# An antibody Fv against NusG, substitution by substitution

Our target is NusG, a transcription termination/antitermination protein, here from Bacillota. The site we are looking at is made of helices and the loops beside them.

Here is the target sequence: MWAANNVGSWHALFVATGHEERIKRALDKHFDDQLKFIIPKRELKERKAGKWHLVKRYLFPGYILLKGKVTVETYYRLKQIPVLARLLKNEDGPLEIEKNEIEVIKKLIGNEDGHIGISTAYKINDRVKIISGPLAGLEGYIQSVDKKHGRAKVSLRFLGEPRTVQLGIDIVDKVNVF

And here is the starting antibody Fv: VH: EVQLVESGGGLVQPGGSLRLSCAASGFIAELFMLHWVRQAPGKGLEWVGWIYLDNGDTDYADSVKGRFTISADTSKNTAYLQMNSLRAEDTAVYYCARALLYFDYWGQGTLVTVSS VL: DIQMTQSPSSLSASVGDRVTITCRASQDIGKYLAWYQQKPGKAPKLLIYSASKLESGVPSRFSGSGSGTDFTLTISSLQPEDFATYYCQQDLRKKKTFGQGTKVEIK

Predicted structure:
Amino acid sequence: MWAANNVGSWHALFVATGHEERIKRALDKHFDDQLKFIIPKRELKERKAGKWHLVKRYLFPGYILLKGKVTVETYYRLKQIPVLARLLKNEDGPLEIEKNEIEVIKKLIGNEDGHIGISTAYKINDRVKIISGPLAGLEGYIQSVDKKHGRAKVSLRFLGEPRTVQLGIDIVDKVNVF
Amino acid sequence: EVQLVESGGGLVQPGGSLRLSCAASGFIAELFMLHWVRQAPGKGLEWVGWIYLDNGDTDYADSVKGRFTISADTSKNTAYLQMNSLRAEDTAVYYCARALLYFDYWGQGTLVTVSS
Amino acid sequence: DIQMTQSPSSLSASVGDRVTITCRASQDIGKYLAWYQQKPGKAPKLLIYSASKLESGVPSRFSGSGSGTDFTLTISSLQPEDFATYYCQQDLRKKKTFGQGTKVEIK
Repeated sequence: MWAANNVGSWHALFVATGHEERIKRALDKHFDDQLKFIIPKRELKERKAGKWHLVKRYLFPGYILLKGKVTVETYYRLKQIPVLARLLKNEDGPLEIEKNEIEVIKKLIGNEDGHIGISTAYKINDRVKIISGPLAGLEGYIQSVDKKHGRAKVSLRFLGEPRTVQLGIDIVDKVNVF
Repeated sequence: EVQLVESGGGLVQPGGSLRLSCAASGFIAELFMLHWVRQAPGKGLEWVGWIYLDNGDTDYADSVKGRFTISADTSKNTAYLQMNSLRAEDTAVYYCARALLYFDYWGQGTLVTVSS
Repeated sequence: DIQMTQSPSSLSASVGDRVTITCRASQDIGKYLAWYQQKPGKAPKLLIYSASKLESGVPSRFSGSGSGTDFTLTISSLQPEDFATYYCQQDLRKKKTFGQGTKVEIK
């Protein structure tokens, strides 16, 4: 029984890829205010037709994160949604996110809309120092940085599996700050 | 916009059969169930059964189980209620209704009269 | 199956009256209860979902309360257009069940 005594307050809900936003809107309307549904996204700069554009990409495609108390009633109501009823058939309810996994994810997301902003950093030799942004304090999770494309490869774990994700980063020169 | 249109009602003798249709439009089948709900003249609402339009899974009220069959044509977003071995107590207006969780849209209903 | 019991089965009231309708579930359904209004010859119309939340376009004189097994629909000041039959319905489970209805009539 996965209900009332969940250790963490965060779960992952698998939904059909391409339907995340529509399912989230339905969930937001039909579940009480004590449950929050978040589609985590990473902000990136991408070059298109010679111009730089700010875009948002899913952090975990096909997943909606669930913050709040998940009860037996929550489970029964989720199972009424057809796509969720099929997916949850092989797993009992939303998947609890391990505490050590969610603590990293929470630091990246912050408290607002689940968007992981672009971090600002400078690079000295082969080391990266975060000046500001979601990667502050998480430098040890950075595997590598691509300055040309503004990407940091970040090691995460999600639902017990290792994940490498690319997050937005602006590398600035360590200039005459003073 | 959401639309639900029932059809196929009429007069039928006890022991007979009838097939109702519910044509649905304006919503995505993956998010919703369709339900049949009936109302005998002067009586309350009685749930009959549900179907998932996207895969055809169903369930039924005990009062109709074994006699009624719900099916769907997913290419037409249409559900069907096949009613067999009809009895006088099956006389009712039959509504189809959409639910994510509760019934936010209802059709106008189609009358089925079971009488000799 | 979850049985829903409504009371009263009917009542008479005047315009301006406060009307209260109750609904009891045979087991704990949390707050997963809907209320519907039905006028003669028409399909039911959703009024309240999740026990207490008003559907868009529903007048604020309608309110719902309760959780668990006992639920209440209140009309704070009855209007002429409110004379109808009202049904509660549990939406916790896929197998939906309704109360038997409460007819509100003009006195």

Every structure and every outcome we discuss comes from computational prediction, with nothing measured.

Numbering runs sequentially along each chain, without an antibody scheme. Binder residues always carry the label heavy or light, and unlabelled residues belong to the target. Each candidate is built on the best design so far, the parent, and compared with it.

## The heavy loops and light CDR3

We begin with heavy p.Phe32Tyr, p.Leu100Ile and p.Leu101His, plus light p.Arg93Lys. In the parent, heavy Phe32 grazes Pro82, and light Arg93 rests on Tyr76. In CDR3, heavy Leu100 lies against Ala26, His30 and Ile81, and heavy Leu101 against His30, Arg77 and Gln80.

The candidate ranks far better, and all four substitutions carry forward. Heavy His101 keeps the leucine's packing, adds Phe31, and hydrogen-bonds to His30 and to both side chain and backbone of Arg77. Heavy Ile100 gives up Ala26, while heavy Tyr32 and light Lys93 only skim the target. A ring that both packs and hydrogen-bonds plausibly suits this partly polar patch, though we cannot credit it alone.

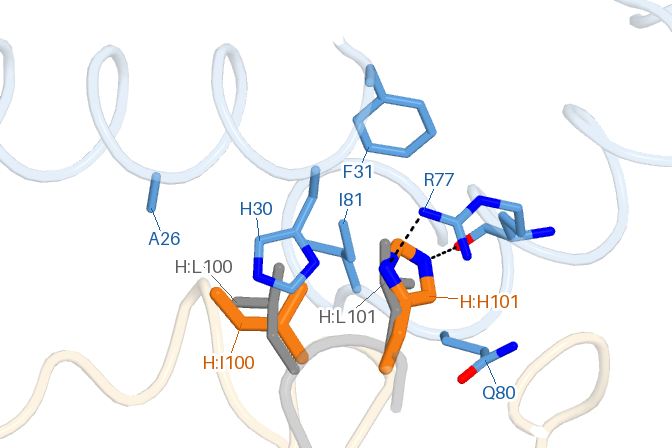
Heavy p.Leu101His and p.Leu100Ile, old side chains in gray and new in orange, with target His30, Phe31, Arg77 and Ile81 in blue. Only one of the repeated predictions is pictured each time, with dashes for its possible hydrogen bonds; the text goes by what most predictions agree on, which may be fewer bonds.

Now take heavy p.Leu31Arg and p.Tyr32Asn with light p.Lys31Asn and p.Lys96Tyr. Heavy Leu31 sits against Ile23 and Ala26, heavy Tyr32 brushes Pro82, light Lys31 just reaches Asp32, and light Lys96 hydrogen-bonds to Gln80.

The predicted effect is strongly negative. No reliable pose emerges, so we have no new contacts to read. Putting a charge against hydrophobic Ile23 and Ala26 is one possible cost.

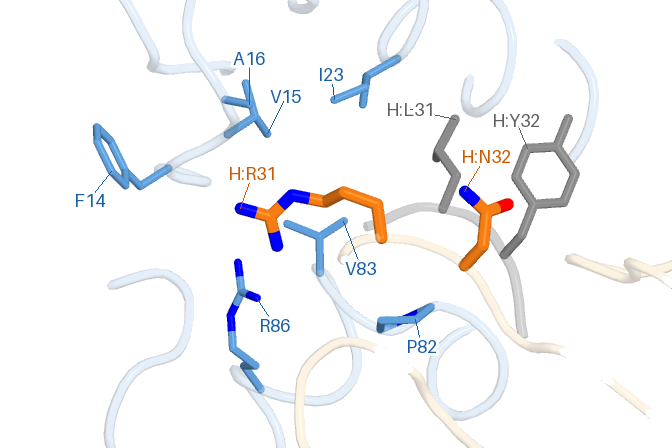
Heavy p.Leu31Arg and p.Tyr32Asn, laid onto the parent's pose, near target Ile23, Pro82 and Val83.

Next come heavy p.Glu30Asp, p.Met33Ser and p.Tyr52Phe, with light p.Lys94Leu. Heavy Glu30 bonds backbone to backbone with Val83, and heavy Met33 covers Gln80 and Pro82. Heavy Tyr52 hydrogen-bonds to the Lys79 backbone and rests on Pro82 and Ala85, while light Lys94 lies against Lys79 and Gln80.

This one ranks better and becomes the parent. Heavy Asp30 keeps the backbone bond and adds a salt bridge to Arg22. Heavy Phe52 loses its hydrogen bond but extends its packing to Gln80, heavy Ser33 hardly touches the target, and light Leu94 stays on Gln80. The new charge pair may help, as may removing a positive charge from beside Lys79.

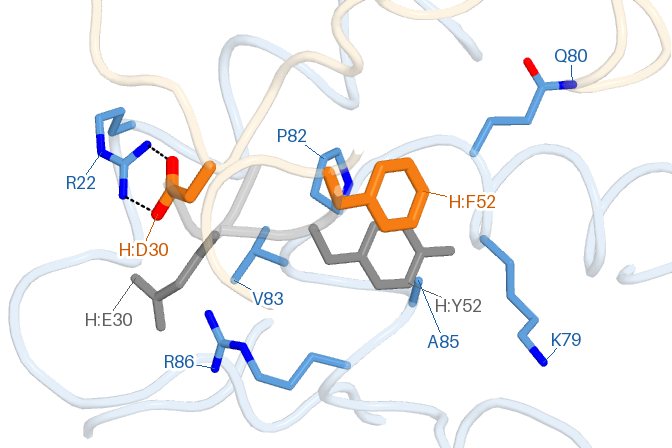
Heavy p.Glu30Asp and p.Tyr52Phe with target Arg22, Gln80, Pro82, Val83 and Ala85.

Consider heavy p.Ala29Val, p.Phe52Asn and p.His101Asn with light p.Asp91His. Heavy Ala29 grazes Pro82, heavy Phe52 covers Gln80, Pro82 and Ala85, and heavy His101 nestles among His30, Phe31, Arg77 and Gln80. Light Asp91 forms a salt bridge with Arg77.

The result ranks worse. Heavy Val29 still only grazes Pro82, heavy Asn52 keeps Pro82 alone, and heavy Asn101 makes hydrogen bonds but no longer packs. Light His91 loses the bridge to Arg77, and heavy Asp30 loses its own to Arg22. Hydrogen bonds apparently cannot make up for the missing rings and charge pairs.

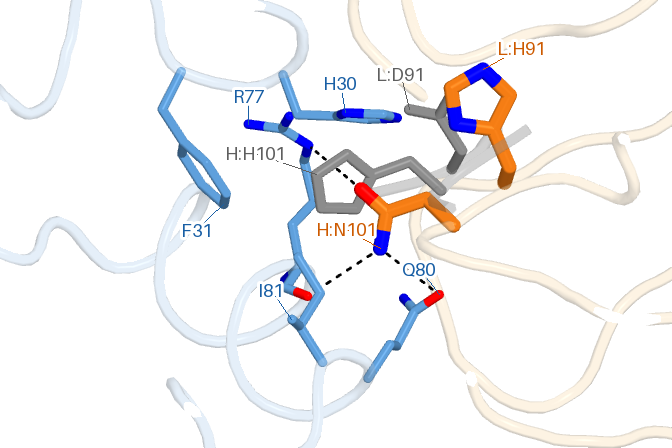
Heavy p.His101Asn and light p.Asp91His with target His30, Phe31, Arg77 and Gln80.

## Heavy CDR1, from Arg22 to Pro82

Here is a single substitution, heavy p.Ile28Asp. The parent's isoleucine leans on Arg22.

The predicted effect is positive, and we carry the aspartate forward. It forms a salt bridge with Arg22, alongside heavy Asp30. Elsewhere, heavy His101 and heavy Tyr102 gain hydrogen bonds to His30, while contacts with Ala26, Asp32 and Gln34 are lost or loosened. The gain belongs to this substitution, probably because an acid complements the arginine's charge as a hydrocarbon cannot.

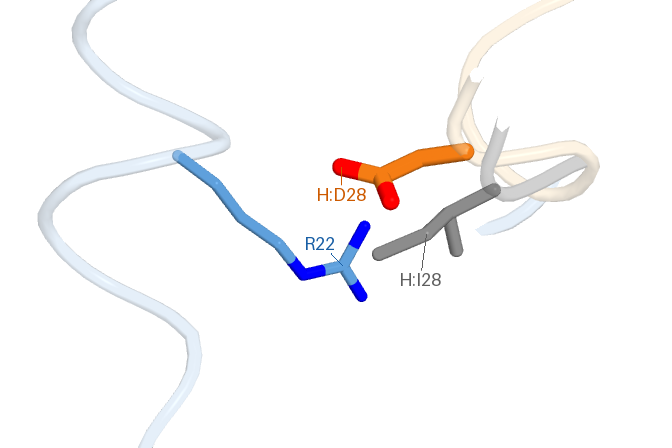
Heavy p.Ile28Asp beside target Arg22.

We turn to heavy p.Asp28Ser, p.Leu31Tyr and p.Tyr32Arg, with light p.Leu94Ile. Heavy Asp28 holds that bridge, heavy Leu31 sits loosely among residues including Ile23 and Val83, heavy Tyr32 skims Pro82, and light Leu94 rests on Gln80.

This candidate ranks far worse and cannot be placed on the target with confidence. Serine cannot form the salt bridge, and an arginine may be unwelcome at heavy position 32, but both explanations are conjecture.

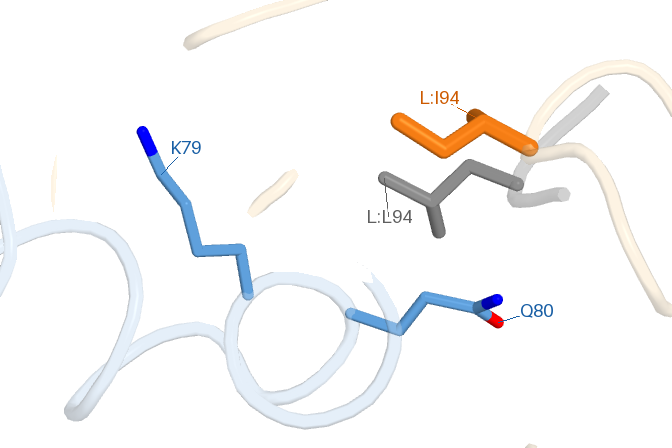
Light p.Leu94Ile, laid onto the parent's pose, near target Lys79 and Gln80.

What about heavy p.Ser33Arg alone? The serine makes only glancing contact with Gln80 and Pro82.

It ranks worse. The arginine does reach the target, bonding to the Gln80 backbone and packing against Pro82, but heavy CDR3 exchanges its hydrogen bonds to His30 for a different arrangement. Perhaps the long, charged side chain disturbs that neighbouring loop, so added contact need not mean improvement.

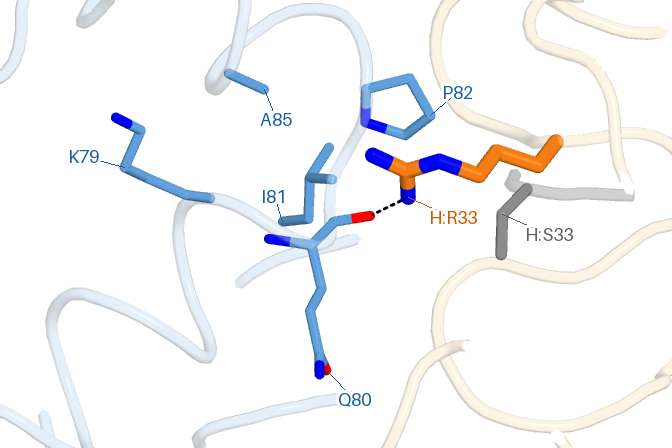
Heavy p.Ser33Arg with target Gln80 and Pro82.

## Around Glu73 and Arg77

Over in light CDR1 we have light p.Tyr32Thr. The tyrosine hydrogen-bonds to Glu73 and lies against both Glu73 and Arg77.

The ranking is about the same, and the parent stays. Threonine keeps only the Arg77 packing, which suggests that the Glu73 contact contributes little.

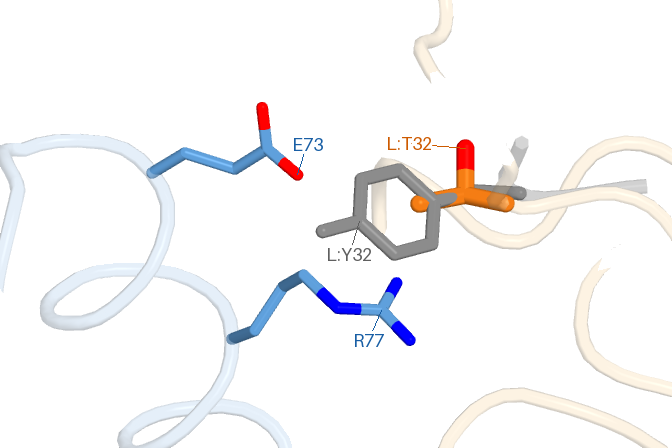
Light p.Tyr32Thr with target Glu73 and Arg77.

Now combine heavy p.His101Met with light p.Asp91Thr, p.Leu92Met and p.Lys96Arg. Heavy His101 hydrogen-bonds to His30 and Arg77, and light Asp91 pairs with Arg77. Light Leu92 touches Glu73 and, like light Lys96, bonds to Gln80.

Here the predicted effect is negative. All three new light residues still bond to Gln80, but the Arg77 salt bridge and the Glu73 contacts disappear, and heavy Met101 packs without hydrogen bonds. The likeliest cost is that Arg77 has lost its polar partners on both chains.

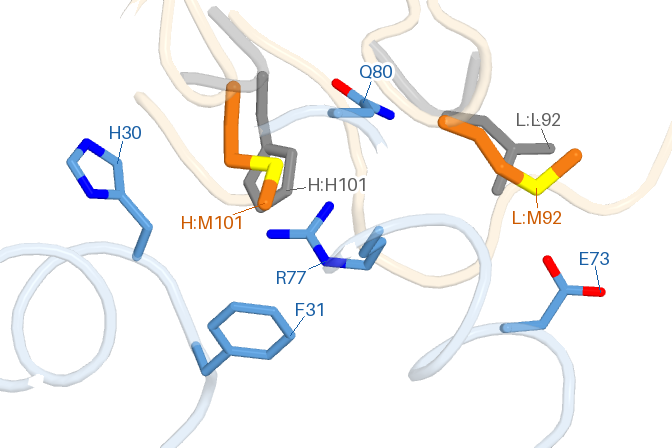
Heavy p.His101Met and light p.Leu92Met with target His30, Glu73, Arg77 and Gln80.

## The stretch from Gln80 to Arg86

Our next candidate carries heavy p.Asp28Asn, p.Tyr32Arg, p.Phe52Tyr and p.Asp54Leu. Heavy Asp28 and heavy Asp54 pair with Arg22 and Arg86 respectively. Heavy Tyr32 brushes Pro82, and heavy Phe52 spans Gln80, Pro82 and Ala85.

It ranks far worse, with no trustworthy pose to inspect. Removing two acids and adding an arginine probably makes a poor electrostatic match for this basic surface.

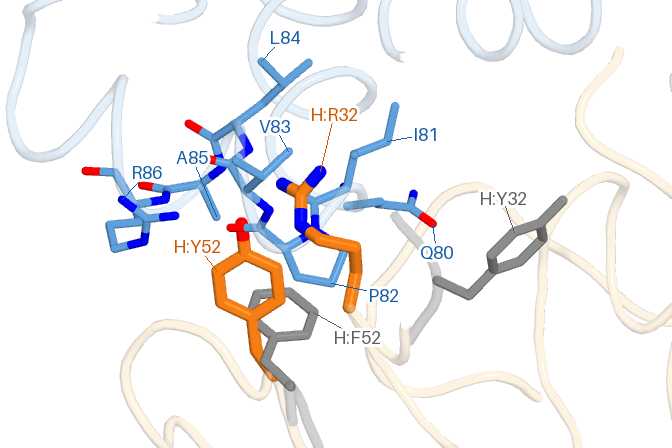
Heavy p.Phe52Tyr and p.Tyr32Arg, laid onto the parent's pose, near target Gln80, Pro82, Ala85 and Arg86.

Then comes heavy p.Tyr32Trp by itself, replacing the ring that just reaches Pro82.

The predicted effect is neutral, so the tyrosine stays. Tryptophan packs against His30, while hydrogen bonds from heavy Ile100 to His30 and from light Tyr32 to Glu73 drop out. A larger aromatic seems to fit, with gains and losses perhaps cancelling.

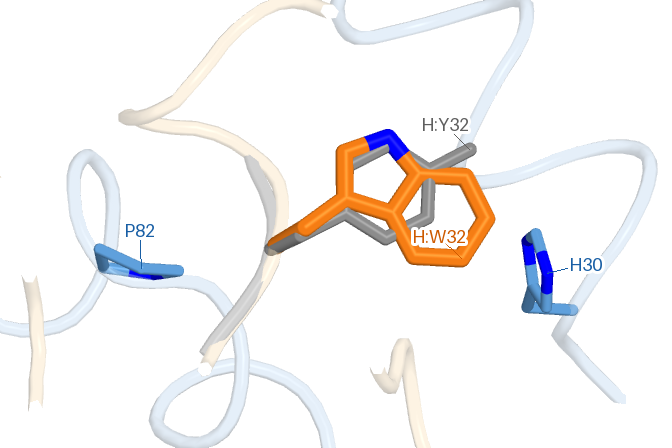
Heavy p.Tyr32Trp with target His30 and Pro82.

Light p.Leu94Ile now appears alone, at a position where leucine rests on Gln80.

It ranks about level with the parent, which we keep. Isoleucine makes the same contact, so this swap is unlikely to explain the large drop when it came with three heavy substitutions.

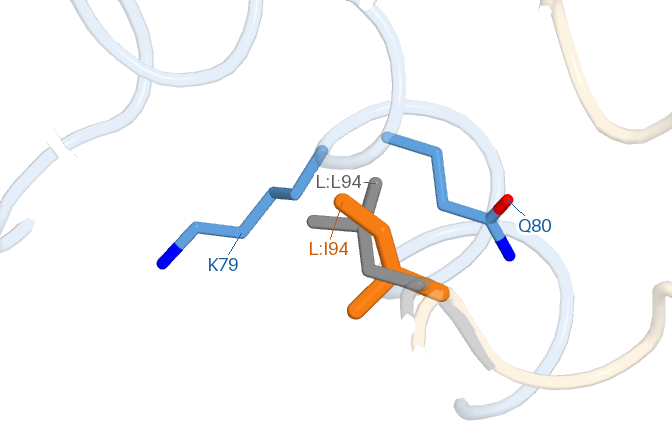
Light p.Leu94Ile with target Lys79 and Gln80.

## His30 and the flanking arginines

Take heavy p.Phe52Tyr, p.Asp54Val, p.Ile100Leu and p.His101Tyr. Heavy Phe52 covers the Pro82 patch, heavy Asp54 pairs with Arg86, heavy Ile100 touches His30 and Ile81, and heavy His101 bonds to His30 and Arg77.

We see no clear change in rank, and nothing carries forward. Heavy Tyr52 adds bonds to the Lys79 and Gln80 backbones, heavy Val54 trades the salt bridge for packing on Pro82, and heavy Leu100 keeps its packing partners. Heavy Tyr101 still packs and bonds to the Arg77 backbone, so another polar ring may serve here, although the substitutions could be offsetting one another.

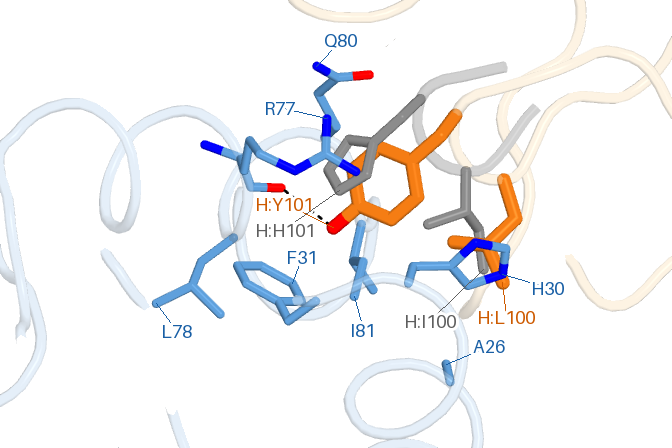
Heavy p.His101Tyr and p.Ile100Leu with target His30, Arg77, Gln80 and Ile81.

Next are heavy p.Asp30Glu, p.Asp54Ile and p.His101Phe, with light p.Asp91Glu. The three aspartates pair with Arg22, Arg86 and Arg77, in that order, and heavy His101 bonds to His30 and Arg77.

The predicted effect is negative. Heavy Glu30 keeps its bridge and adds a hydrogen bond to His19, but heavy Ile54, now on Pro82, and light Glu91 both lose theirs. Heavy Phe101 packs without hydrogen bonding. Again we may suspect weaker engagement of Arg77, and notice that keeping a charge does not guarantee keeping its salt bridge.

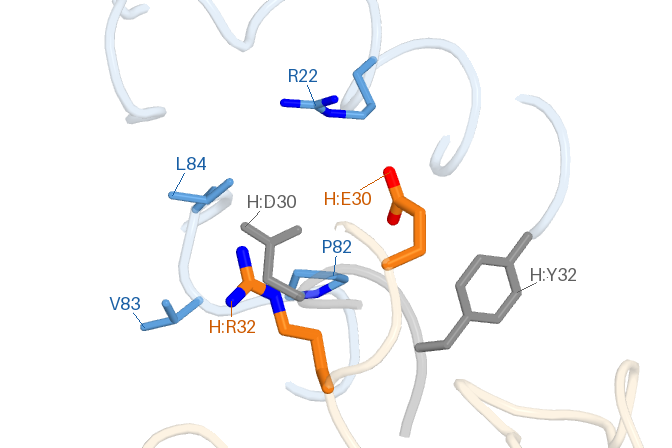
Heavy p.Asp30Glu and p.Tyr32Arg with target Arg22, Pro82 and Val83.



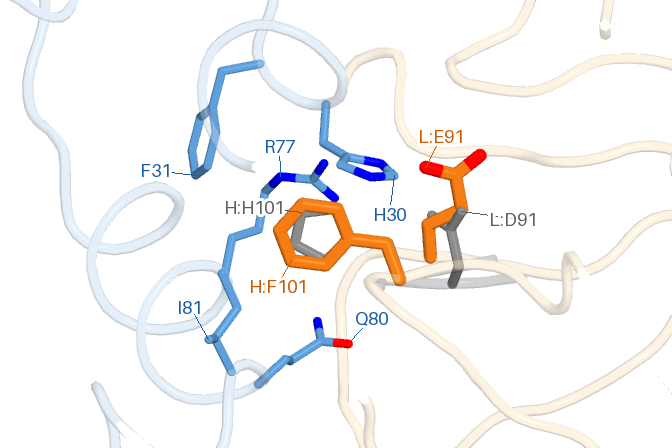
Heavy p.His101Phe and light p.Asp91Glu with target His30, Phe31, Arg77 and Gln80.

Just before that candidate in the series, and from the same parent, comes heavy p.Asp30Glu with heavy p.Tyr32Arg, p.Ser33Arg and p.Tyr102Trp. Heavy Asp30 holds Arg22 and Val83, heavy Tyr32 and heavy Ser33 skim Pro82, and heavy Tyr102 bonds to His30.

It ranks far worse, and its pose is too uncertain to interpret. Arginine at heavy position 33 is already unfavorable alone, and a second beside it may compound the problem.

Now consider heavy p.Asp30Leu, p.Tyr32Leu and p.Ile100Ser, with light p.Tyr32Glu. Heavy Asp30 pairs with Arg22, heavy Tyr32 grazes Pro82, heavy Ile100 lies against His30 and Ile81, and light Tyr32 touches Glu73 and Arg77.

The predicted effect is large and negative, leaving no dependable pose. A lost salt bridge, reduced packing and an acid facing Glu73 could each contribute.

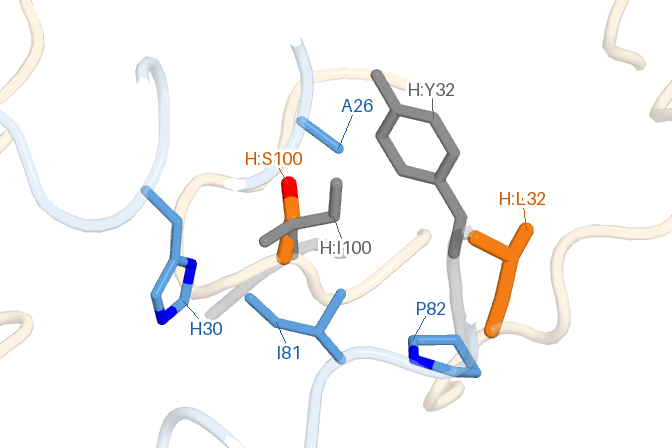
Heavy p.Ile100Ser and p.Tyr32Leu with target Ala26, His30, Ile81 and Pro82.

## The whole interface

The best design overall is the parent established by heavy p.Ile28Asp. It also carries heavy p.Glu30Asp, p.Phe32Tyr, p.Met33Ser, p.Tyr52Phe, p.Leu100Ile and p.Leu101His, with light p.Arg93Lys and p.Lys94Leu. It ranks far better than the start, and its interface is predicted with confidence.

Here is its sequence: VH: EVQLVESGGGLVQPGGSLRLSCAASGFDADLYSLHWVRQAPGKGLEWVGWIFLDNGDTDYADSVKGRFTISADTSKNTAYLQMNSLRAEDTAVYYCARAIHYFDYWGQGTLVTVSS VL: DIQMTQSPSSLSASVGDRVTITCRASQDIGKYLAWYQQKPGKAPKLLIYSASKLESGVPSRFSGSGSGTDFTLTISSLQPEDFATYYCQQDLKLKKTFGQGTKVEIK

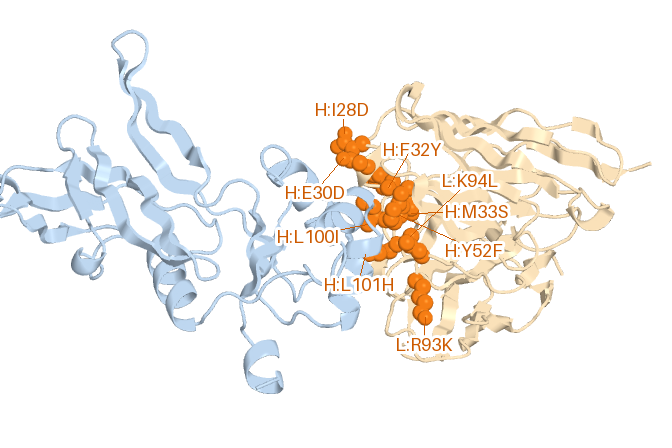
The whole final complex, target in pale blue and binder in pale orange, with side chains that differ from the start as orange spheres.

So what does this target want? The predictions favor acids facing its arginines: aspartates at heavy positions 28 and 30 for Arg22, and at light position 91 for Arg77. Only the benefit of heavy Asp28 is shown in isolation, and the bridge from heavy Asp54 to Arg86 appears replaceable.

In the middle of the site, they favor a ring that can hydrogen-bond at heavy position 101, an aliphatic side chain at heavy position 100 against His30 and Ile81, and an aromatic at heavy position 52 over Pro82. Light CDR3 holds Gln80, with leucine or isoleucine at light position 94, while light position 32 tolerates threonine.

They disfavor arginine at heavy position 33 and replacing heavy His101 and light Asp91 together. They also favor keeping heavy position 32 aromatic. Every candidate that ranks far worse loses that ring, though always alongside other substitutions, and its slight contact with the target does not explain the pattern.